The target was a DUF2116 family Zn-ribbon domain-containing protein from Pedobacter. Its site combined the edge of a β-strand, a largely hydrophobic helix face and the tail of the chain.

Target sequence: MNTNQYHLISDNCAFCNKPLHGRSDQRFCNDTCRNTYNRNIRKAERVPPHQNSKQIFEILKKNYEILKKNSHPGVIVDHNRHQHYAIDDFYATGINTKFITSIHIDEAGDSWNCVFDRGYYMDFEQVIVKDFPEQTDIF

Starting minibinder, 64 residues: SSSEELKERIKEILLQAIKNKIGIVVFIFKNGGGLVVEFEYDEDESEEEAEEEIEDELDEFFDQ

A model of the two together, with the target as the first chain:
């Protein structure tokens, strides 16, 4: 029983530029090269402001209004006017936590997700919401 | 120095945004411009790869 195996150098990998072995329609060495190439294309794309900016800013505006309102079910307002939520109560406000304008890292190393001058900290027990007036002065 | 300081601040924010699993960060600059950064999270991508991607993108943006 004879099995012929040979390697054909047809094209170079679109990512690493090494010679390809296989069919002429192959563009990448492996899934890692393909995935890295696709990640590079993805990160180079920007959402043009005029195409998507209206929807993005409406989401940010809604998030900001949620963070400013002090009457959501379950909110506790402390003596410093900071808001406290249980995790489930915070999500029940309808906030879209994927959309922010900045992150503030405090002196303890904790991160605060900011929407304009309002931000929230979240851990496994609670959410704290407060003002960050310096956010408008950074950019 | 202000341009380099802004770049480093944006890099720090984006690296933390990855840890926080943020989908979109919208930077609004004092001059009225902006930068929209959209993240797609790939289970195969390491934090080191993500940091390198951010650095390359910021270099390109600030070279304009």

In the starting model, the binder's first strand formed backbone hydrogen bonds with target K98 and I100, its first helix lay across target I103, and several of its side chains gathered around target F139. All structures and effects on binding described here were predicted by computer, not measured in an experiment. Each step mutated the best binder so far, called the reference, and was judged against it.

## Step 1: Positions 10 and 53

The first step combined I to F at position 10 with E to R at position 53. Binder I10 had only grazed target F139, as E53 had target R42. The pair underperformed in silico and was dropped. F10 packed against F139, R53 found no steady partner and the pose shifted, leaving it unclear which mutation was responsible.

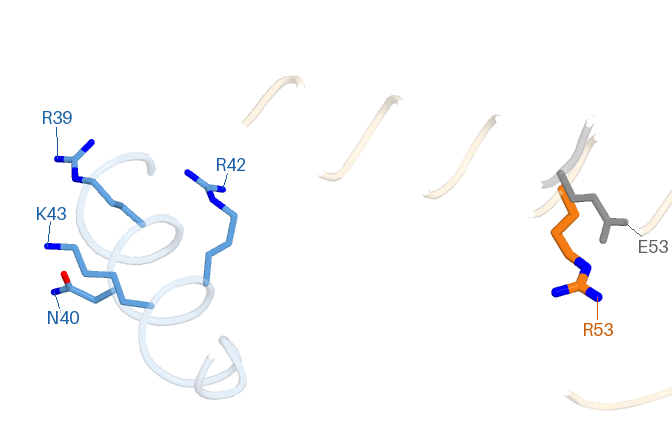
E to R at position 53, with the old side chain gray, the new one orange, and target R39, N40, R42 and K43 blue. Dashes in these pictures mark polar contacts in a single prediction; the text counts only contacts that most of the models share.

## Step 2: Position 27

Next came F to S at position 27, a first-strand residue that had rested against target F139. The modelled interface deteriorated sharply, and the binder could no longer be placed with confidence. A small, polar serine probably could not replace the packing between two aromatic rings.

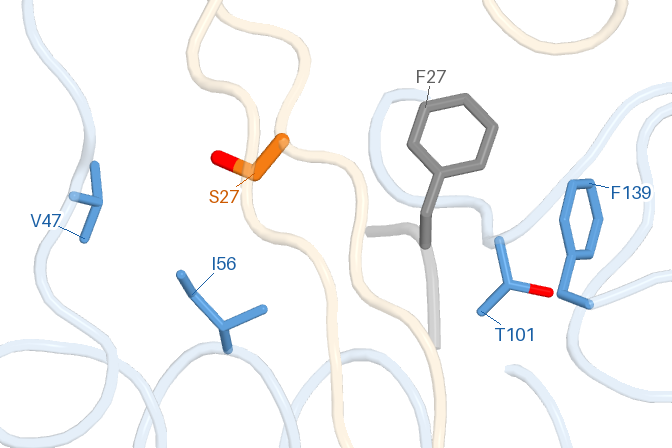
F to S at position 27, overlaid on the earlier pose, with target V47, I56, T101 and F139.

## Step 3: Position 45

A binder loop received E to V at position 45, where glutamate had brushed target R42. This was computed to be unfavorable. In a shifted pose, valine only skimmed target R39 and R42, so it may have given up a charge attraction for little packing in return.

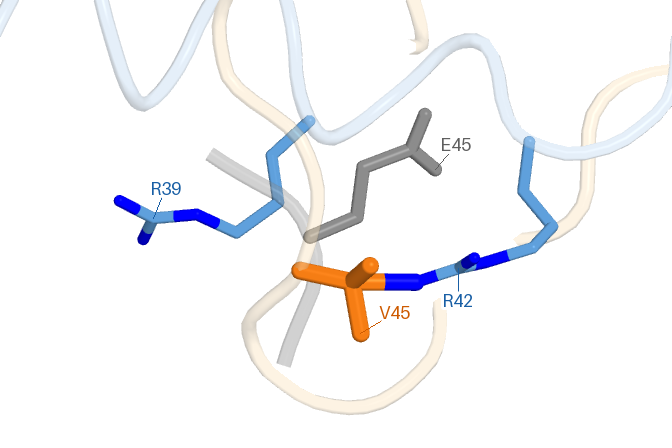
E to V at position 45 near target R39 and R42, with the old binder overlaid on the new pose.

## Step 4: Positions 23 and 24

G to E at position 23 came with I to V at position 24. Both old residues had formed backbone hydrogen bonds with target K98, and I24 had also bonded to target I100 and leaned on target F99. The modelled interaction got stronger, and this became the reference.

The backbone bonds survived a shift in pose. Binder E23 and I22 now packed against K98, while V24 reached target I56 as well as F99. Glutamate may have complemented the lysine's charge, or the shorter valine may have seated the strand better.

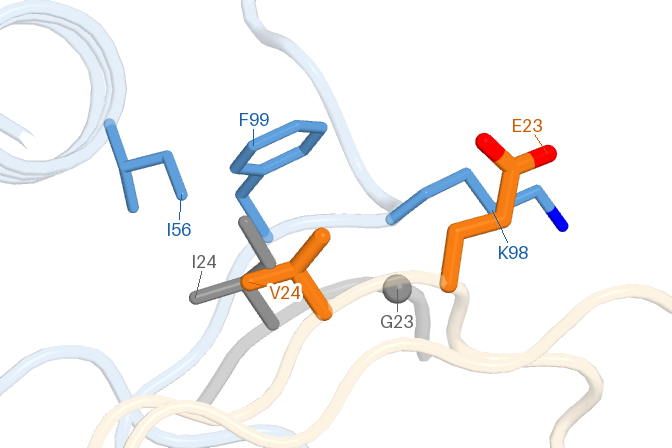
G to E at position 23 and I to V at position 24, with target I56, K98 and F99.

## Step 5: Positions 22 and 36

I to F at position 22 was paired with V to L at position 36. Binder I22 had touched target K98 and I100, while V36, on the second strand, had touched target V47 and shared a backbone hydrogen bond with target E45. The pair was expected to reduce affinity greatly, and no reliable pose emerged. Either larger side chain might have crowded the interface.

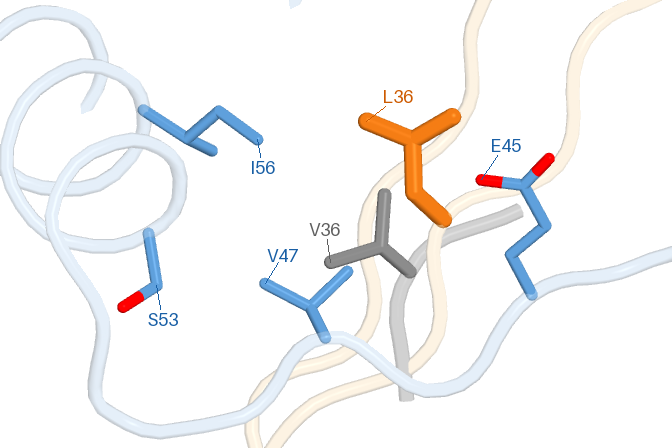
V to L at position 36, with target E45, V47, S53 and I56.

## Step 6: Position 26

V to I at position 26 altered a residue that had packed against target L60 and bonded through its backbone to target I100. The variant underperformed badly in silico, with no dependable placement. Paired strands hold their side chains at a fairly fixed depth, so even one extra carbon may have been too much here.

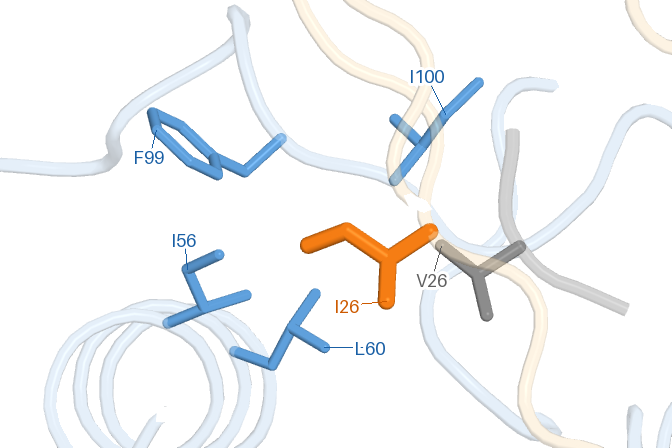
V to I at position 26, with target I56, L60, F99 and I100.

## Step 7: Positions 36 and 45

This step made V to I at position 36 and E to I at position 45. Binder V36 had contacted target E45 and V47, while the binder's own E45 had grazed target I41. The modelled interface improved, and both mutations were carried forward.

I36 kept the old contacts and added target S53 and I56, and I45 settled against target N40. As the pose moved, binder V26 gained target F57 and binder F29 lost target F139. Isoleucine retains valine's strand-friendly branching with a longer reach, which plausibly helped at 36, though neither mutation was tested alone.

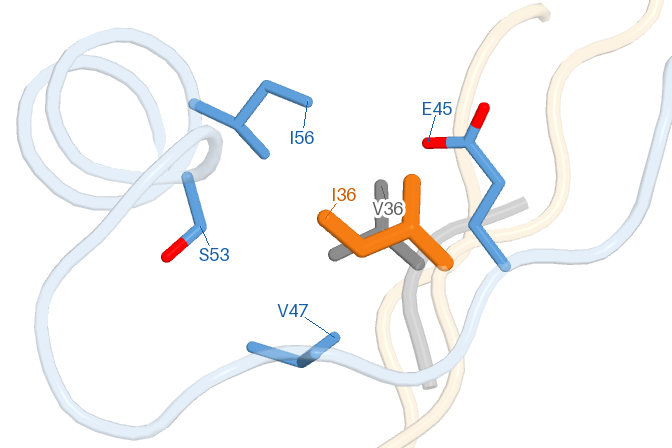
V to I at position 36, with target E45, V47, S53 and I56.

## Step 8: Positions 24 and 45

V to Q at position 24 accompanied I to Y at position 45. The old side chains had lain against target I56 and F99, and target N40, respectively. The result was computed to be highly unfavorable and lacked a trustworthy pose. Burying a polar amide among hydrophobic residues was a likely cost, although tyrosine may have contributed.

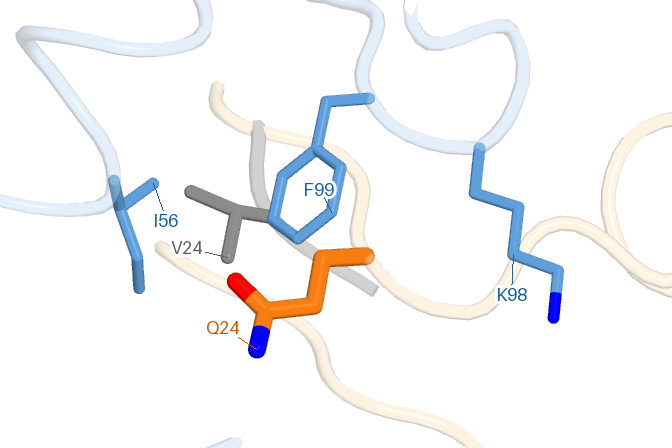
V to Q at position 24, with target I56, K98 and F99.

## Step 9: Positions 30 and 40

The mutations were K to Y at position 30 and E to R at position 40. Binder K30 had packed against target F139, and E40 had lightly touched target R39, N40 and R42. The modelled interaction got much weaker, and the binder's placement became uncertain. Tyrosine may have fitted poorly at the target's acidic tail, or the new arginine may have been repelled by the target's arginines.

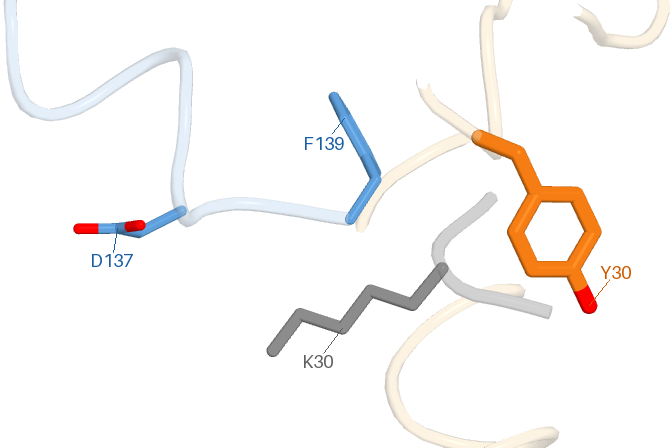
K to Y at position 30, overlaid on the earlier pose, with target D137 and F139.

## Step 10: Positions 13 and 23

I to E at position 13 was joined by E to D at position 23. Binder I13 had contacted target S102, I103 and F139, and E23 had engaged target K98. Predicted affinity was about the same, so the reference stayed.

E13 lost F139 but hydrogen-bonded to the backbone of I103, D23 held on to K98, and binder F29 regained F139 in a shifted pose. Gains and losses may have cancelled.

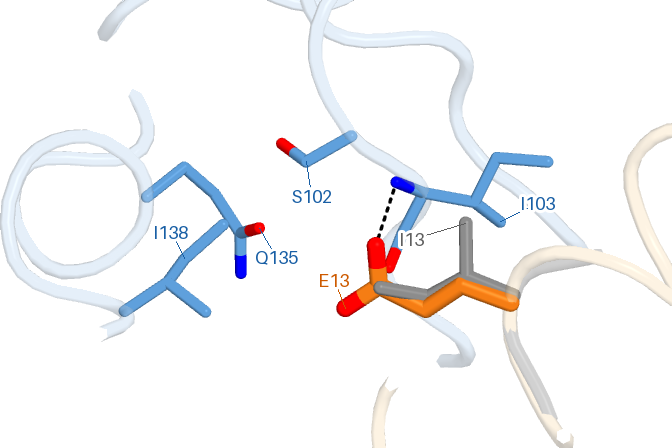
I to E at position 13 near target S102, I103, Q135 and I138, with the old binder overlaid on the new pose.

## Step 11: Position 53

E to D at position 53 shortened a second-helix side chain that had rested on target I41. The change was computed to be neutral and was not kept. D53 had no stable contact, and binder I36 lost target V47 as the pose moved, suggesting that neither contact was essential.

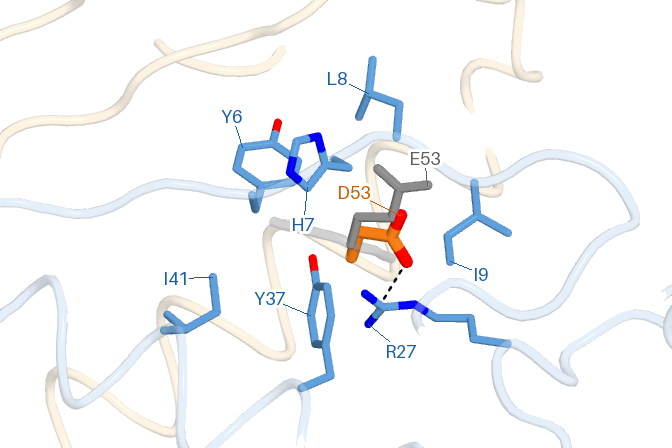
E to D at position 53, with target residues including R27, Y37 and I41.

## Step 12: Position 61

F to Y at position 61 added a hydroxyl to a residue that had met target R46 through packing and a backbone hydrogen bond. The variant roughly tied in silico, leaving the reference in place. Y61 had no lasting contact and binder I36 lost target V47, but in the shifted pose binder F29 and K30 gained target F139 and I138, respectively, perhaps in compensation.

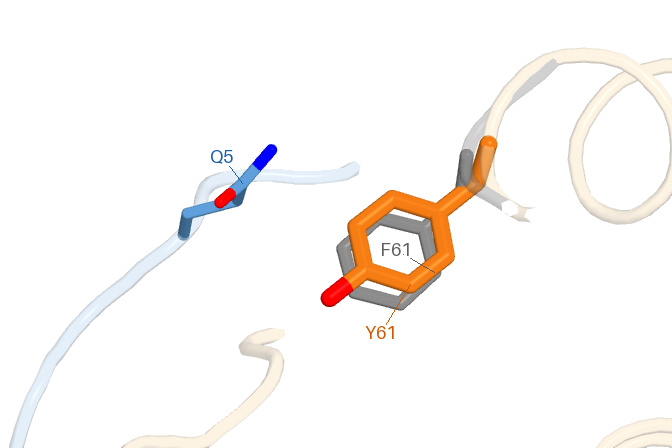
F to Y at position 61 near target Q5, with the old binder overlaid on the new pose.

## Step 13: Positions 13 and 20

The first helix received I to Y at position 13 and N to D at position 20. I13 had packed against target S102, I103 and F139, and N20 had hydrogen-bonded to target S111 and N113. The modelled interface deteriorated severely, with no convincing pose. Aspartate cannot donate side-chain hydrogen bonds as asparagine does, and tyrosine is bulky, so either could have been responsible.

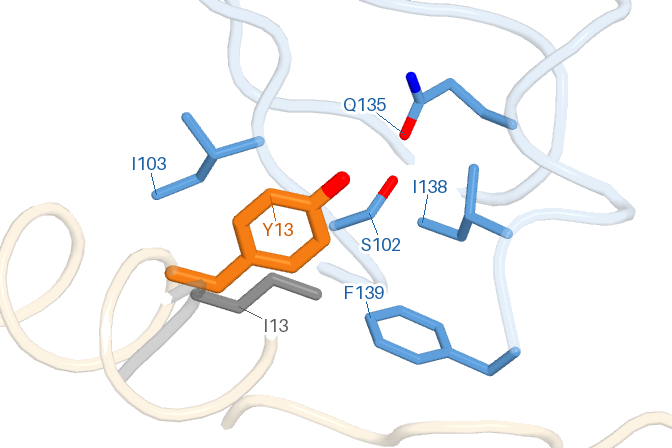
I to Y at position 13, with target S102, I103, Q135, I138 and F139.

## Step 14: Position 23

E to Q at position 23 removed the charge from a residue lying against target K98. The modelled interaction was essentially unchanged, and glutamate was retained. Q23 kept its contacts with K98 and added target F99. The pose shifted, with binder V26 trading target F57 for V47 and binder I28 reaching target K43 and A44. A negative charge at 23 therefore seemed dispensable.

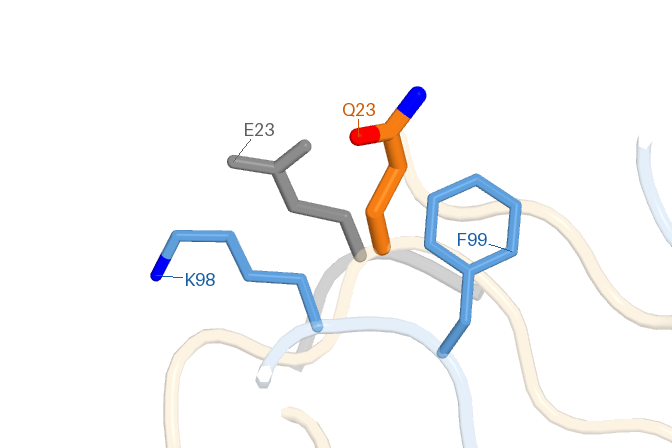
E to Q at position 23, with target K98 and F99.

## Step 15: Position 26

V to A at position 26 trimmed a side chain that had touched target F57 and L60. It was expected to enhance affinity, and the variant became the reference. A26 kept F57 and the backbone bond to target I100 but released L60, while binder F29 regained target F139 as the pose adjusted. Together with the isoleucine result, this suggested a tight spot where less bulk let the strand settle.

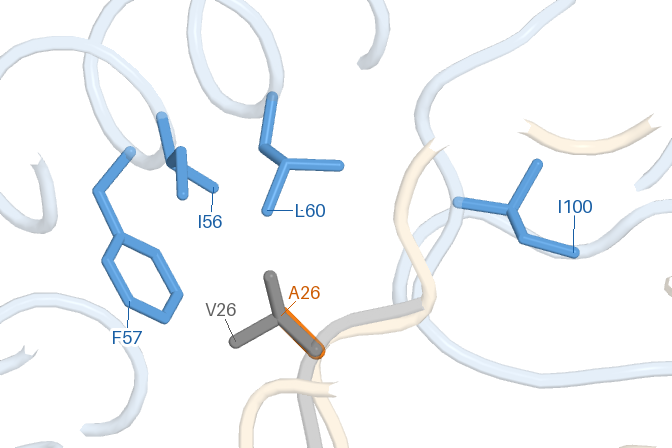
V to A at position 26, with target I56, F57, L60 and I100.

## Step 16: Positions 20 and 22

N to Q at position 20 was combined with I to S at position 22. Binder N20 had bonded to target S111 and N113, and I22 had lain against target K98 and I100. The pair was computed to be strongly unfavorable and gave no reliable pose. The longer amide may have misaligned the hydrogen bonds, or serine may have sacrificed needed packing.

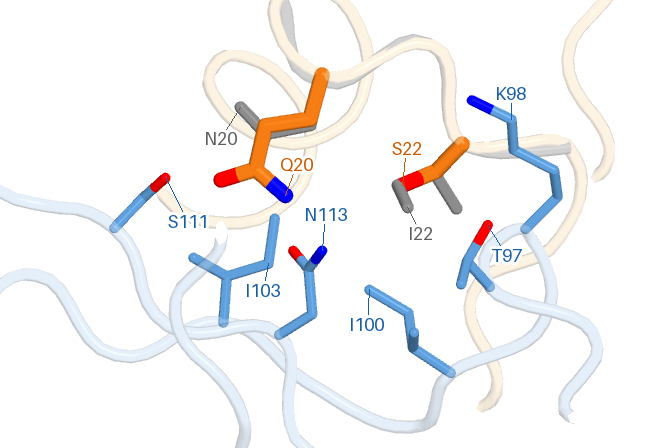
N to Q at position 20 and I to S at position 22, overlaid on the earlier pose, with target residues including K98, I100, S111 and N113.

## What the predictions favored

The best design came from step 15 and far outperformed the start in silico. It carried the new residues E23, V24, A26, I36 and I45.

Final sequence: SSSEELKERIKEILLQAIKNKIEVVAFIFKNGGGLIVEFEYDEDISEEEAEEEIEDELDEFFDQ

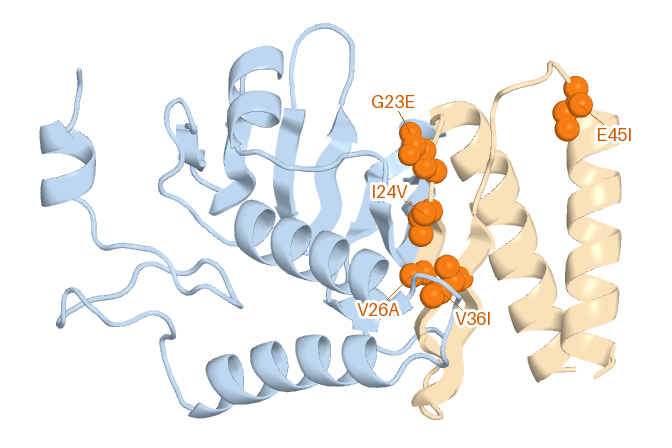
The final complex, with the target pale blue, the binder pale orange and the side chains that differ from the start as orange spheres.

The predictions favored a binder strand paired with the backbone of target K98 and I100 and bearing compact hydrophobic side chains: valine at 24 against target I56 and F99, and alanine at 26 against target F57. Isoleucines at binder positions 28 and 36 extended the packing along the same target helix. Aromatic F27, supported by binder L6, I13, F29 and K30, surrounded target F139. Binder N20 supplied hydrogen bonds to target S111 and N113, and binder I22 covered target K98 and I100. Binder positions 23, 53 and 61 tolerated conservative changes.

The clearest things to avoid in the binder were extra bulk at 26 and a small polar residue at 27, with valine at 45 a lesser setback. Glutamine at 24, leucine at 36, tyrosine at 13, 30 or 45, arginine at 40 and replacements of N20 or I22 also warranted caution, though each was computed to be unfavorable only as part of a pair.